Researcher: The binder covers a surface of helices and adjoining loops on a bacterial ribonuclease, VapC. The target sequence is: MYLLDTNILSELRRPKPHGAVLAWLEGVADTDLYLSAVTVGEIQAGIEITRRQDAAKAAEIEAWLDAVVETRHVLPMDGRVFREWARLMHGKPDTLIEDAMIAATARVHGLTVVTRNIRDFQSFGVPLLDPFKTE

The starting antibody Fv is: VH: QVQLVQSGAEVKKPGASVKVSCKASGYTLTSYYINWMRQAPGQGLEWMGWINGRRGKTTYADKFQGRVTFTLDTSISTAYMELSRLRSDDTAVYYCARENVLTPSPRFYWGQGTLVTVSS VL: DVVMTQSPLSLPVTLGQPASISCRSSQSLSRSKEYTYLHWYLQKPGQSPQLLIYLASERASGVPDRFSGSGSGTDFTLKISRVEAEDVGVYYCMQSLQLPYTFGQGTKLEIK

Modeller: Every structure and binding outcome here is computed rather than measured. Numbering is sequential along each chain. Binder residues are marked heavy or light, and all others belong to the target. Each step is compared with the parent, the best design so far.

Researcher: Does heavy R54Y favour or disfavour binding?

Modeller: It is predicted to do neither, so the parent stays. In CDR-H2, the arginine rests against target T71 and R72. Tyrosine keeps both contacts and reaches H73 with a hydrogen bond, but that brings no clear benefit.

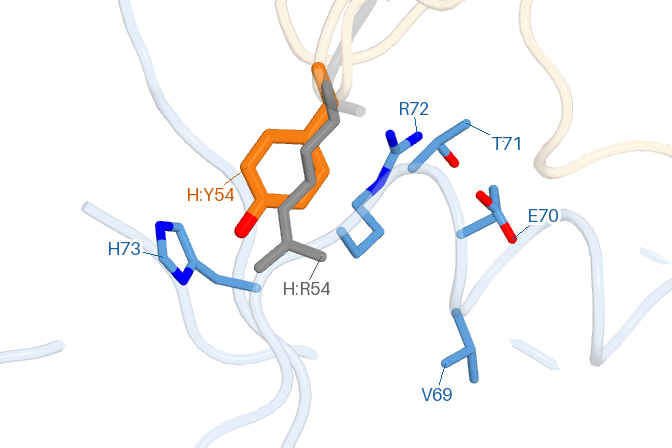
Heavy R54Y beside target V69 to H73, with the old side chain gray, the new one orange and target residues blue. Here and below, any dashes link polar atoms that lie close in one sampled model; only those that persist from model to model count as bonds in the text.

Researcher: How does heavy V101P affect affinity?

Modeller: Predicted affinity increases, and this becomes the parent. Both residues sit against target A67 and T71, although proline lacks valine's backbone hydrogen bond to W64 here. Elsewhere, heavy S31 and heavy Y109 gain hydrogen bonds to target D32 and E26, respectively. The ring may hold CDR-H3 in a shape that suits this helix.

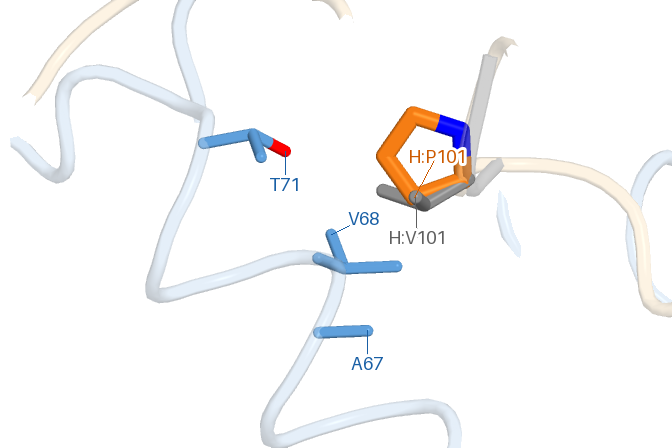
Heavy V101P with target A67, V68 and T71.

Researcher: Can I order heavy P104D without worrying about losing binding?

Modeller: No, binding is expected to drop sharply, so proline stays. It lies against target R13, whereas the aspartate variant cannot be placed reliably. A charge may be costly in this part of CDR-H3, even near an arginine.

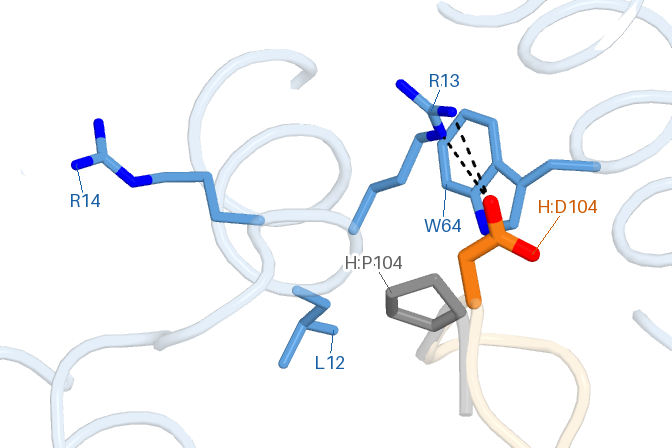
Heavy P104D with target L12, R13, R14 and W64.

Researcher: Does heavy S31G make this a better binder?

Modeller: Yes, the predictions say so, and it is carried forward. This CDR-H1 serine hydrogen-bonds to target D32 and R72. Glycine uses its backbone to bond with R72 and the backbone of T71. Removing the side chain probably lets the loop approach more closely.

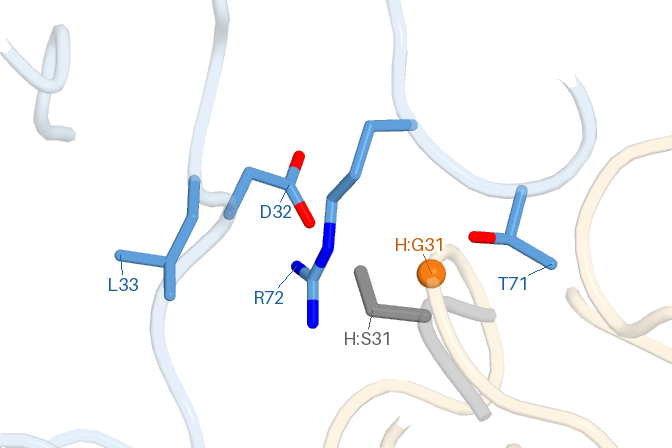
Heavy S31G with target D32, L33, T71 and R72.

Researcher: Do heavy K57Y and heavy Y109R together favour binding?

Modeller: They are predicted to disfavour it, and neither is kept. Heavy position 57 goes from grazing target E70 to no lasting contact, while heavy position 109 trades a hydrogen bond with E26 for a salt bridge. An exposed charge pair need not beat a neutral bond, but either substitution could be responsible.

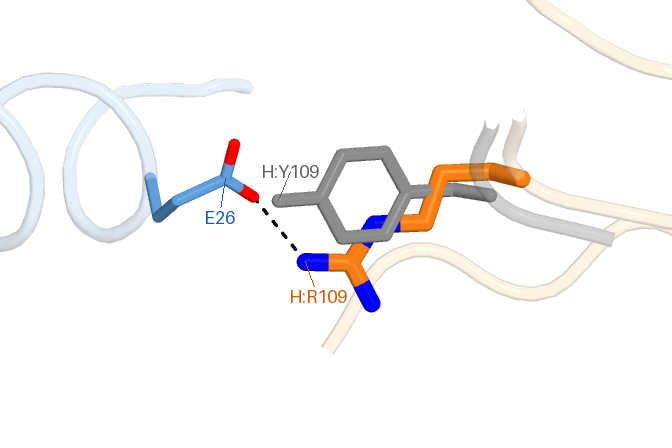
Heavy Y109R with target E26.

Researcher: What does light Y54R do to affinity?

Modeller: There is no discernible effect on computed affinity, and the parent stands. Either residue at this framework position hydrogen-bonds to the backbone of target P15, which may be why they perform alike.

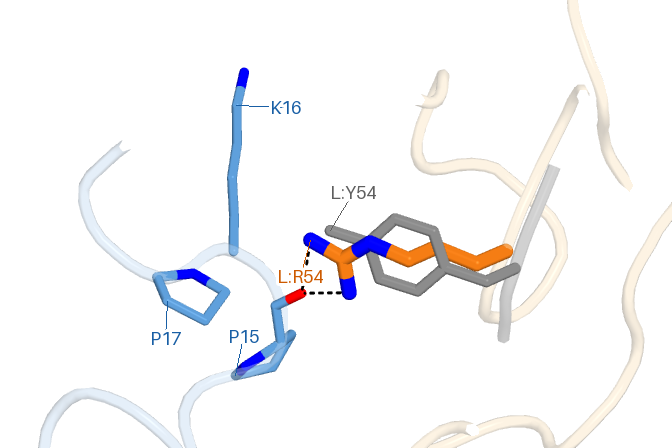
Light Y54R with target P15, K16 and P17.

Researcher: Is heavy P101D with light E34K safe to order?

Modeller: No, predicted binding falls steeply, and both are dropped. In the parent, heavy P101 touches target A67 and T71, and light E34 forms a salt bridge with K57. The variant has no dependable bound structure. Aspartate may be hard to bury against the helix, and lysine may repel K57, but their effects cannot be separated.

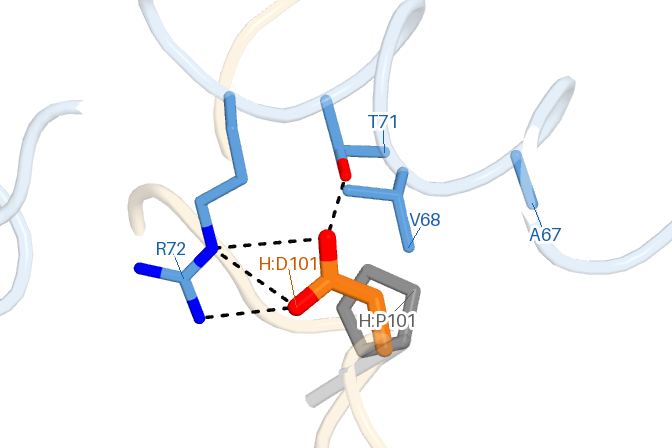
Heavy P101D with target A67, V68, T71 and R72.

Researcher: Do heavy P104W and light Y54D improve the binder?

Modeller: No, they make a far worse one in the predictions, so the parent remains. Tryptophan keeps proline's contact with target R13 and adds E60, I61 and W64, while light D54 loses the bond to P15. Heavy Y27 and heavy G31 also lose contacts. The large ring might shift the binder, though the aspartate could matter as much.

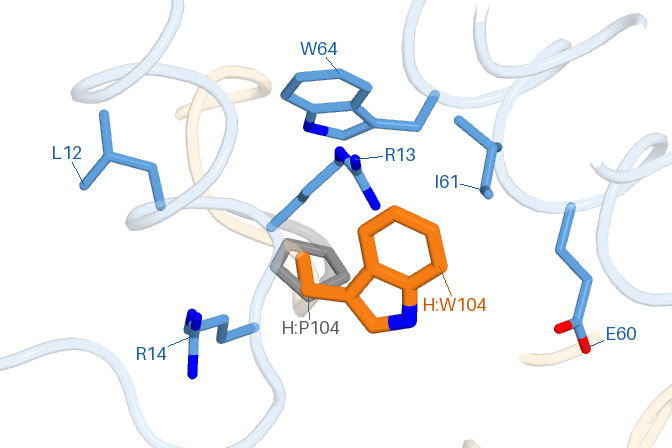
Heavy P104W with target R13, E60, I61 and W64.

Researcher: Is heavy P101L favourable or unfavourable for binding?

Modeller: It is predicted to be strongly unfavourable, so proline is retained. Its packing against target A67 and T71 gives way to an uncertain binding arrangement. Leucine is also nonpolar, which suggests that compactness or backbone shape matters here.

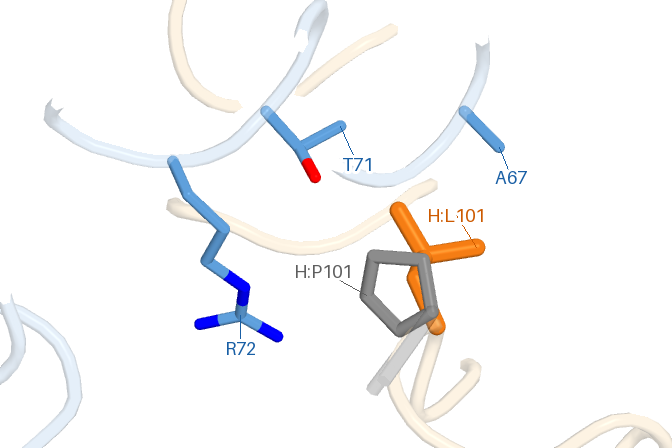
Heavy P101L with target A67, T71 and R72.

Researcher: What is the effect of heavy Y33E on affinity?

Modeller: Modelled affinity decreases greatly, and the substitution is discarded. This CDR-H1 tyrosine hydrogen-bonds to target E70 and leans on T71. With glutamate, no convincing complex emerges, plausibly because the ring is gone and a negative charge would face E70.

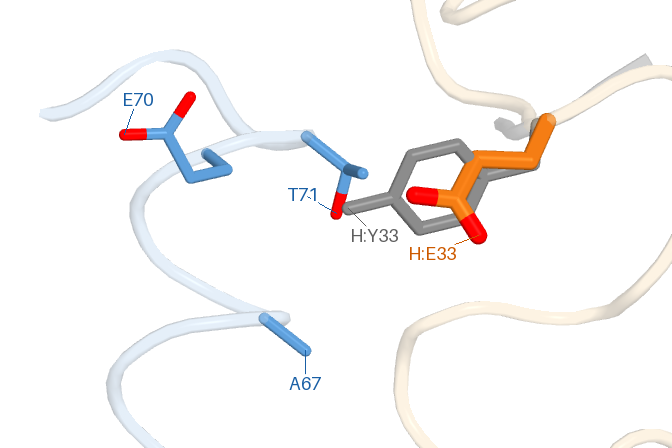
Heavy Y33E with target A67, E70 and T71.

Researcher: Could I order heavy P101Y with light E58L and keep binding?

Modeller: No, a large loss is predicted, so the parent is unchanged. Heavy Y101 keeps target A67 and adds a backbone bond to W64, but loses T71, as does heavy R54. Light L58 settles against P15 and K16, which glutamate only brushes. Crowding at heavy position 101 would fit the heavy P101L result, although this pair does not isolate it.

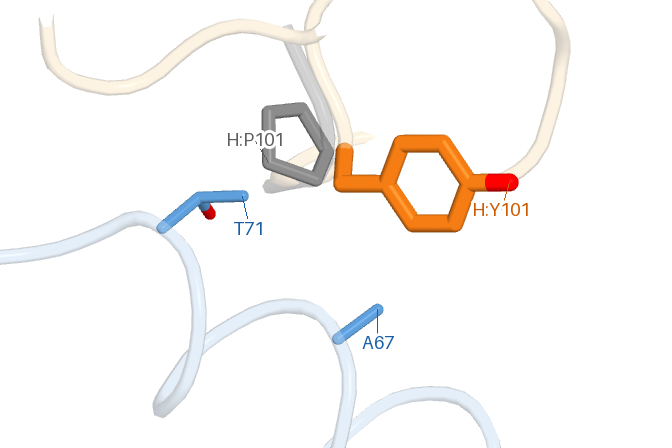
Heavy P101Y with target A67 and T71.

Researcher: Is the binder better with light Y101L?

Modeller: No, it is predicted to be much worse, and tyrosine stays. Neither residue at this CDR-L3 position has a stable target contact. Yet light E34 loses its salt bridge to target K57, and light Y35 and light Y37 stop packing against E60. The tyrosine may support the neighbouring loops.

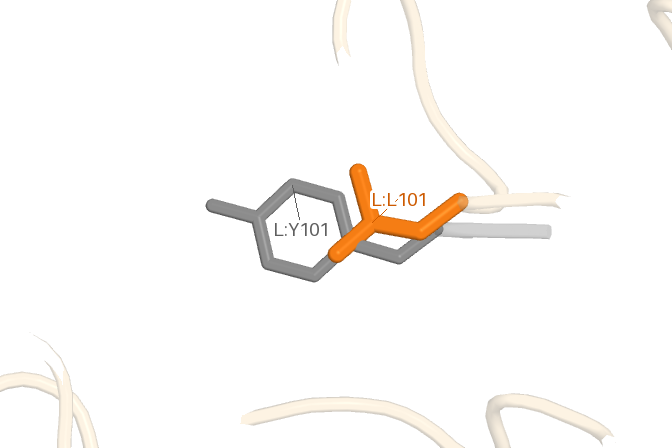
Light Y101L, with no target residue close enough to draw.

Researcher: Do heavy G31T and heavy N52Y favour or disfavour binding?

Modeller: They disfavour predicted binding and are set aside. Heavy T31 touches target D30 and R72 but loses glycine's backbone bond to T71. Heavy Y52 exchanges a bond to the E70 backbone for packing on A67, E70 and T71. The added packing may not repay the lost hydrogen bonds, though neither substitution can be singled out.

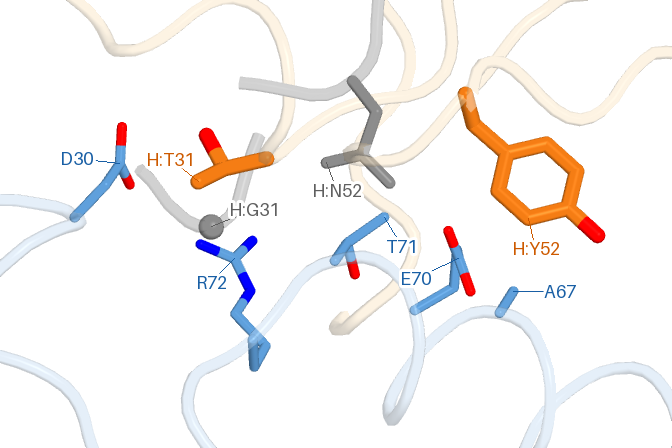
Heavy G31T and heavy N52Y with target D30, A67, E70, T71 and R72.

Researcher: How does affinity respond to heavy R54Y with light E58N?

Modeller: Computed affinity increases, giving a new parent. Heavy Y54 keeps arginine's packing on target T71, R72 and H73, and bonds to H73 instead of the R72 backbone. Light N58, like glutamate, only skims P15 and K16. Heavy P101 gains a backbone bond to W64, while heavy Y33 and light Y54 lose hydrogen bonds. Heavy R54Y alone is neutral in the starting design, and these contacts do not clearly explain the gain.

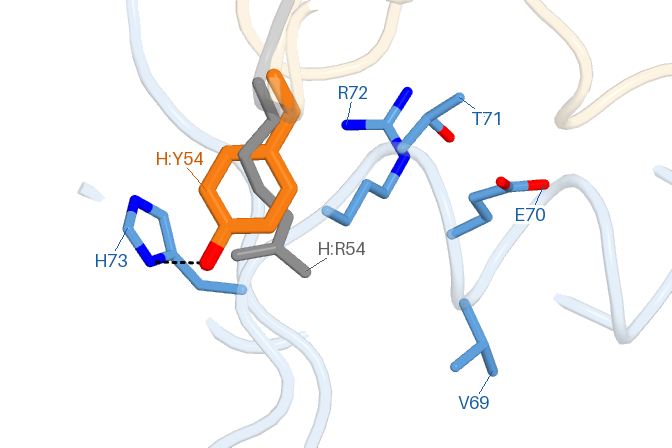
Heavy R54Y with target V69 to H73.

Researcher: Can I order heavy P104A with heavy S105F without risking binding?

Modeller: Yes, binding is expected to improve, and both join the parent. Alanine preserves the contact with target R13, and phenylalanine reaches P17, where serine has no steady partner. Heavy R107 gains a salt bridge to E26 and heavy Y33 regains its bond to E70, though heavy N100 loses its bond to R72. Aromatic rings pack well on proline, but the credit belongs to the pair.

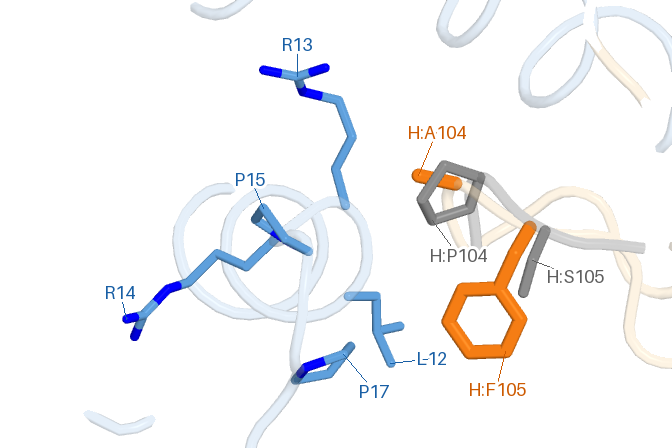
Heavy P104A and heavy S105F with target L12 to P15 and P17.

Researcher: Does light R31H make a better binder?

Modeller: No, it is predicted to be about the same, so arginine stays. Both side chains lie against target E60 from CDR-L1, suggesting that a full positive charge is not essential there.

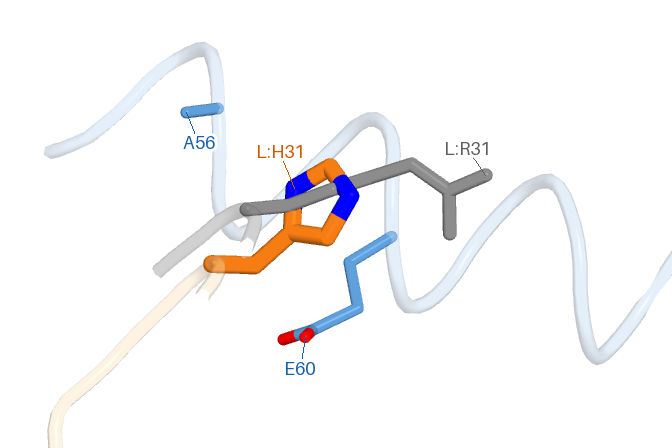
Light R31H with target A56 and E60.

Researcher: Does heavy T30E with heavy L102F favour binding?

Modeller: The pair strongly disfavours modelled binding and is not kept. Heavy T30 hardly meets the target, while glutamate puts a like charge near D32. Heavy L102 nestles among target L4, L12, L25, V68 and R72. Phenylalanine keeps these and adds L9, but heavy G31 and heavy P101 lose backbone bonds to T71 and W64, respectively. Repulsion, an overfilled pocket or both could be responsible.

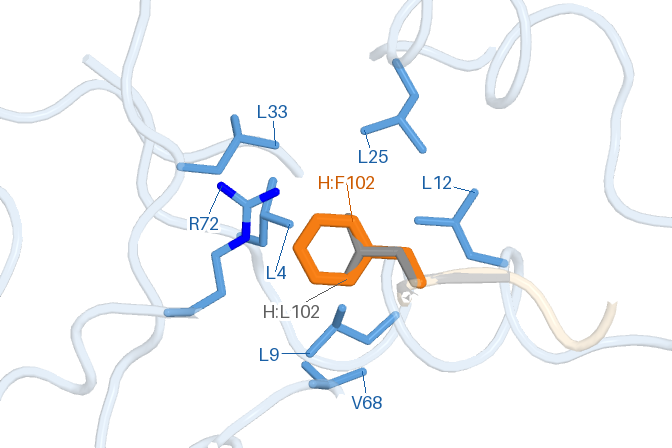
Heavy L102F with target L4, L9, L12, L25, L33, V68 and R72.

Researcher: Which design ranks highest overall?

Modeller: The one carrying heavy S31G, heavy R54Y, heavy V101P, heavy P104A, heavy S105F and light E58N. It is predicted to bind far better than the start, with a confidently modelled interface. Its sequence is: VH: QVQLVQSGAEVKKPGASVKVSCKASGYTLTGYYINWMRQAPGQGLEWMGWINGYRGKTTYADKFQGRVTFTLDTSISTAYMELSRLRSDDTAVYYCARENPLTAFPRFYWGQGTLVTVSS VL: DVVMTQSPLSLPVTLGQPASISCRSSQSLSRSKEYTYLHWYLQKPGQSPQLLIYLASNRASGVPDRFSGSGSGTDFTLKISRVEAEDVGVYYCMQSLQLPYTFGQGTKLEIK

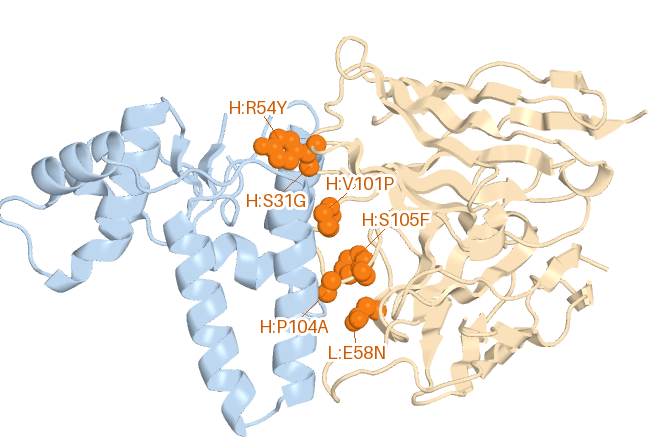
The final complex, with the target pale blue, the binder pale orange and side chains that differ from the start as orange spheres.

Researcher: What does this target want from a binder?

Modeller: The predictions favour a nonpolar CDR-H3 tip: compact heavy P101 against target A67 and T71, heavy L102 in the leucine-rich pocket, and small heavy A104 paired with aromatic heavy F105 along R13 and P17. Around target E70 to H73, they favour glycine at heavy position 31 and hydrogen-bonding side chains such as heavy Y33, heavy N52 and heavy Y54.

In the favoured design, light E34 pairs with target K57, light Y35 and light Y37 cover E60, and light Y101 seems to help indirectly. Light positions 31 and 54 tolerate substitutions that preserve their contacts.

The predictions argue against leucine at heavy position 101, acidic residues at heavy positions 33 and 104, and leucine at light position 101. They also caution against aromatic bulk at heavy positions 101, 102 and 104, though only from paired substitutions. Extra contacts alone do not ensure better predicted binding, particularly when backbone hydrogen bonds are lost.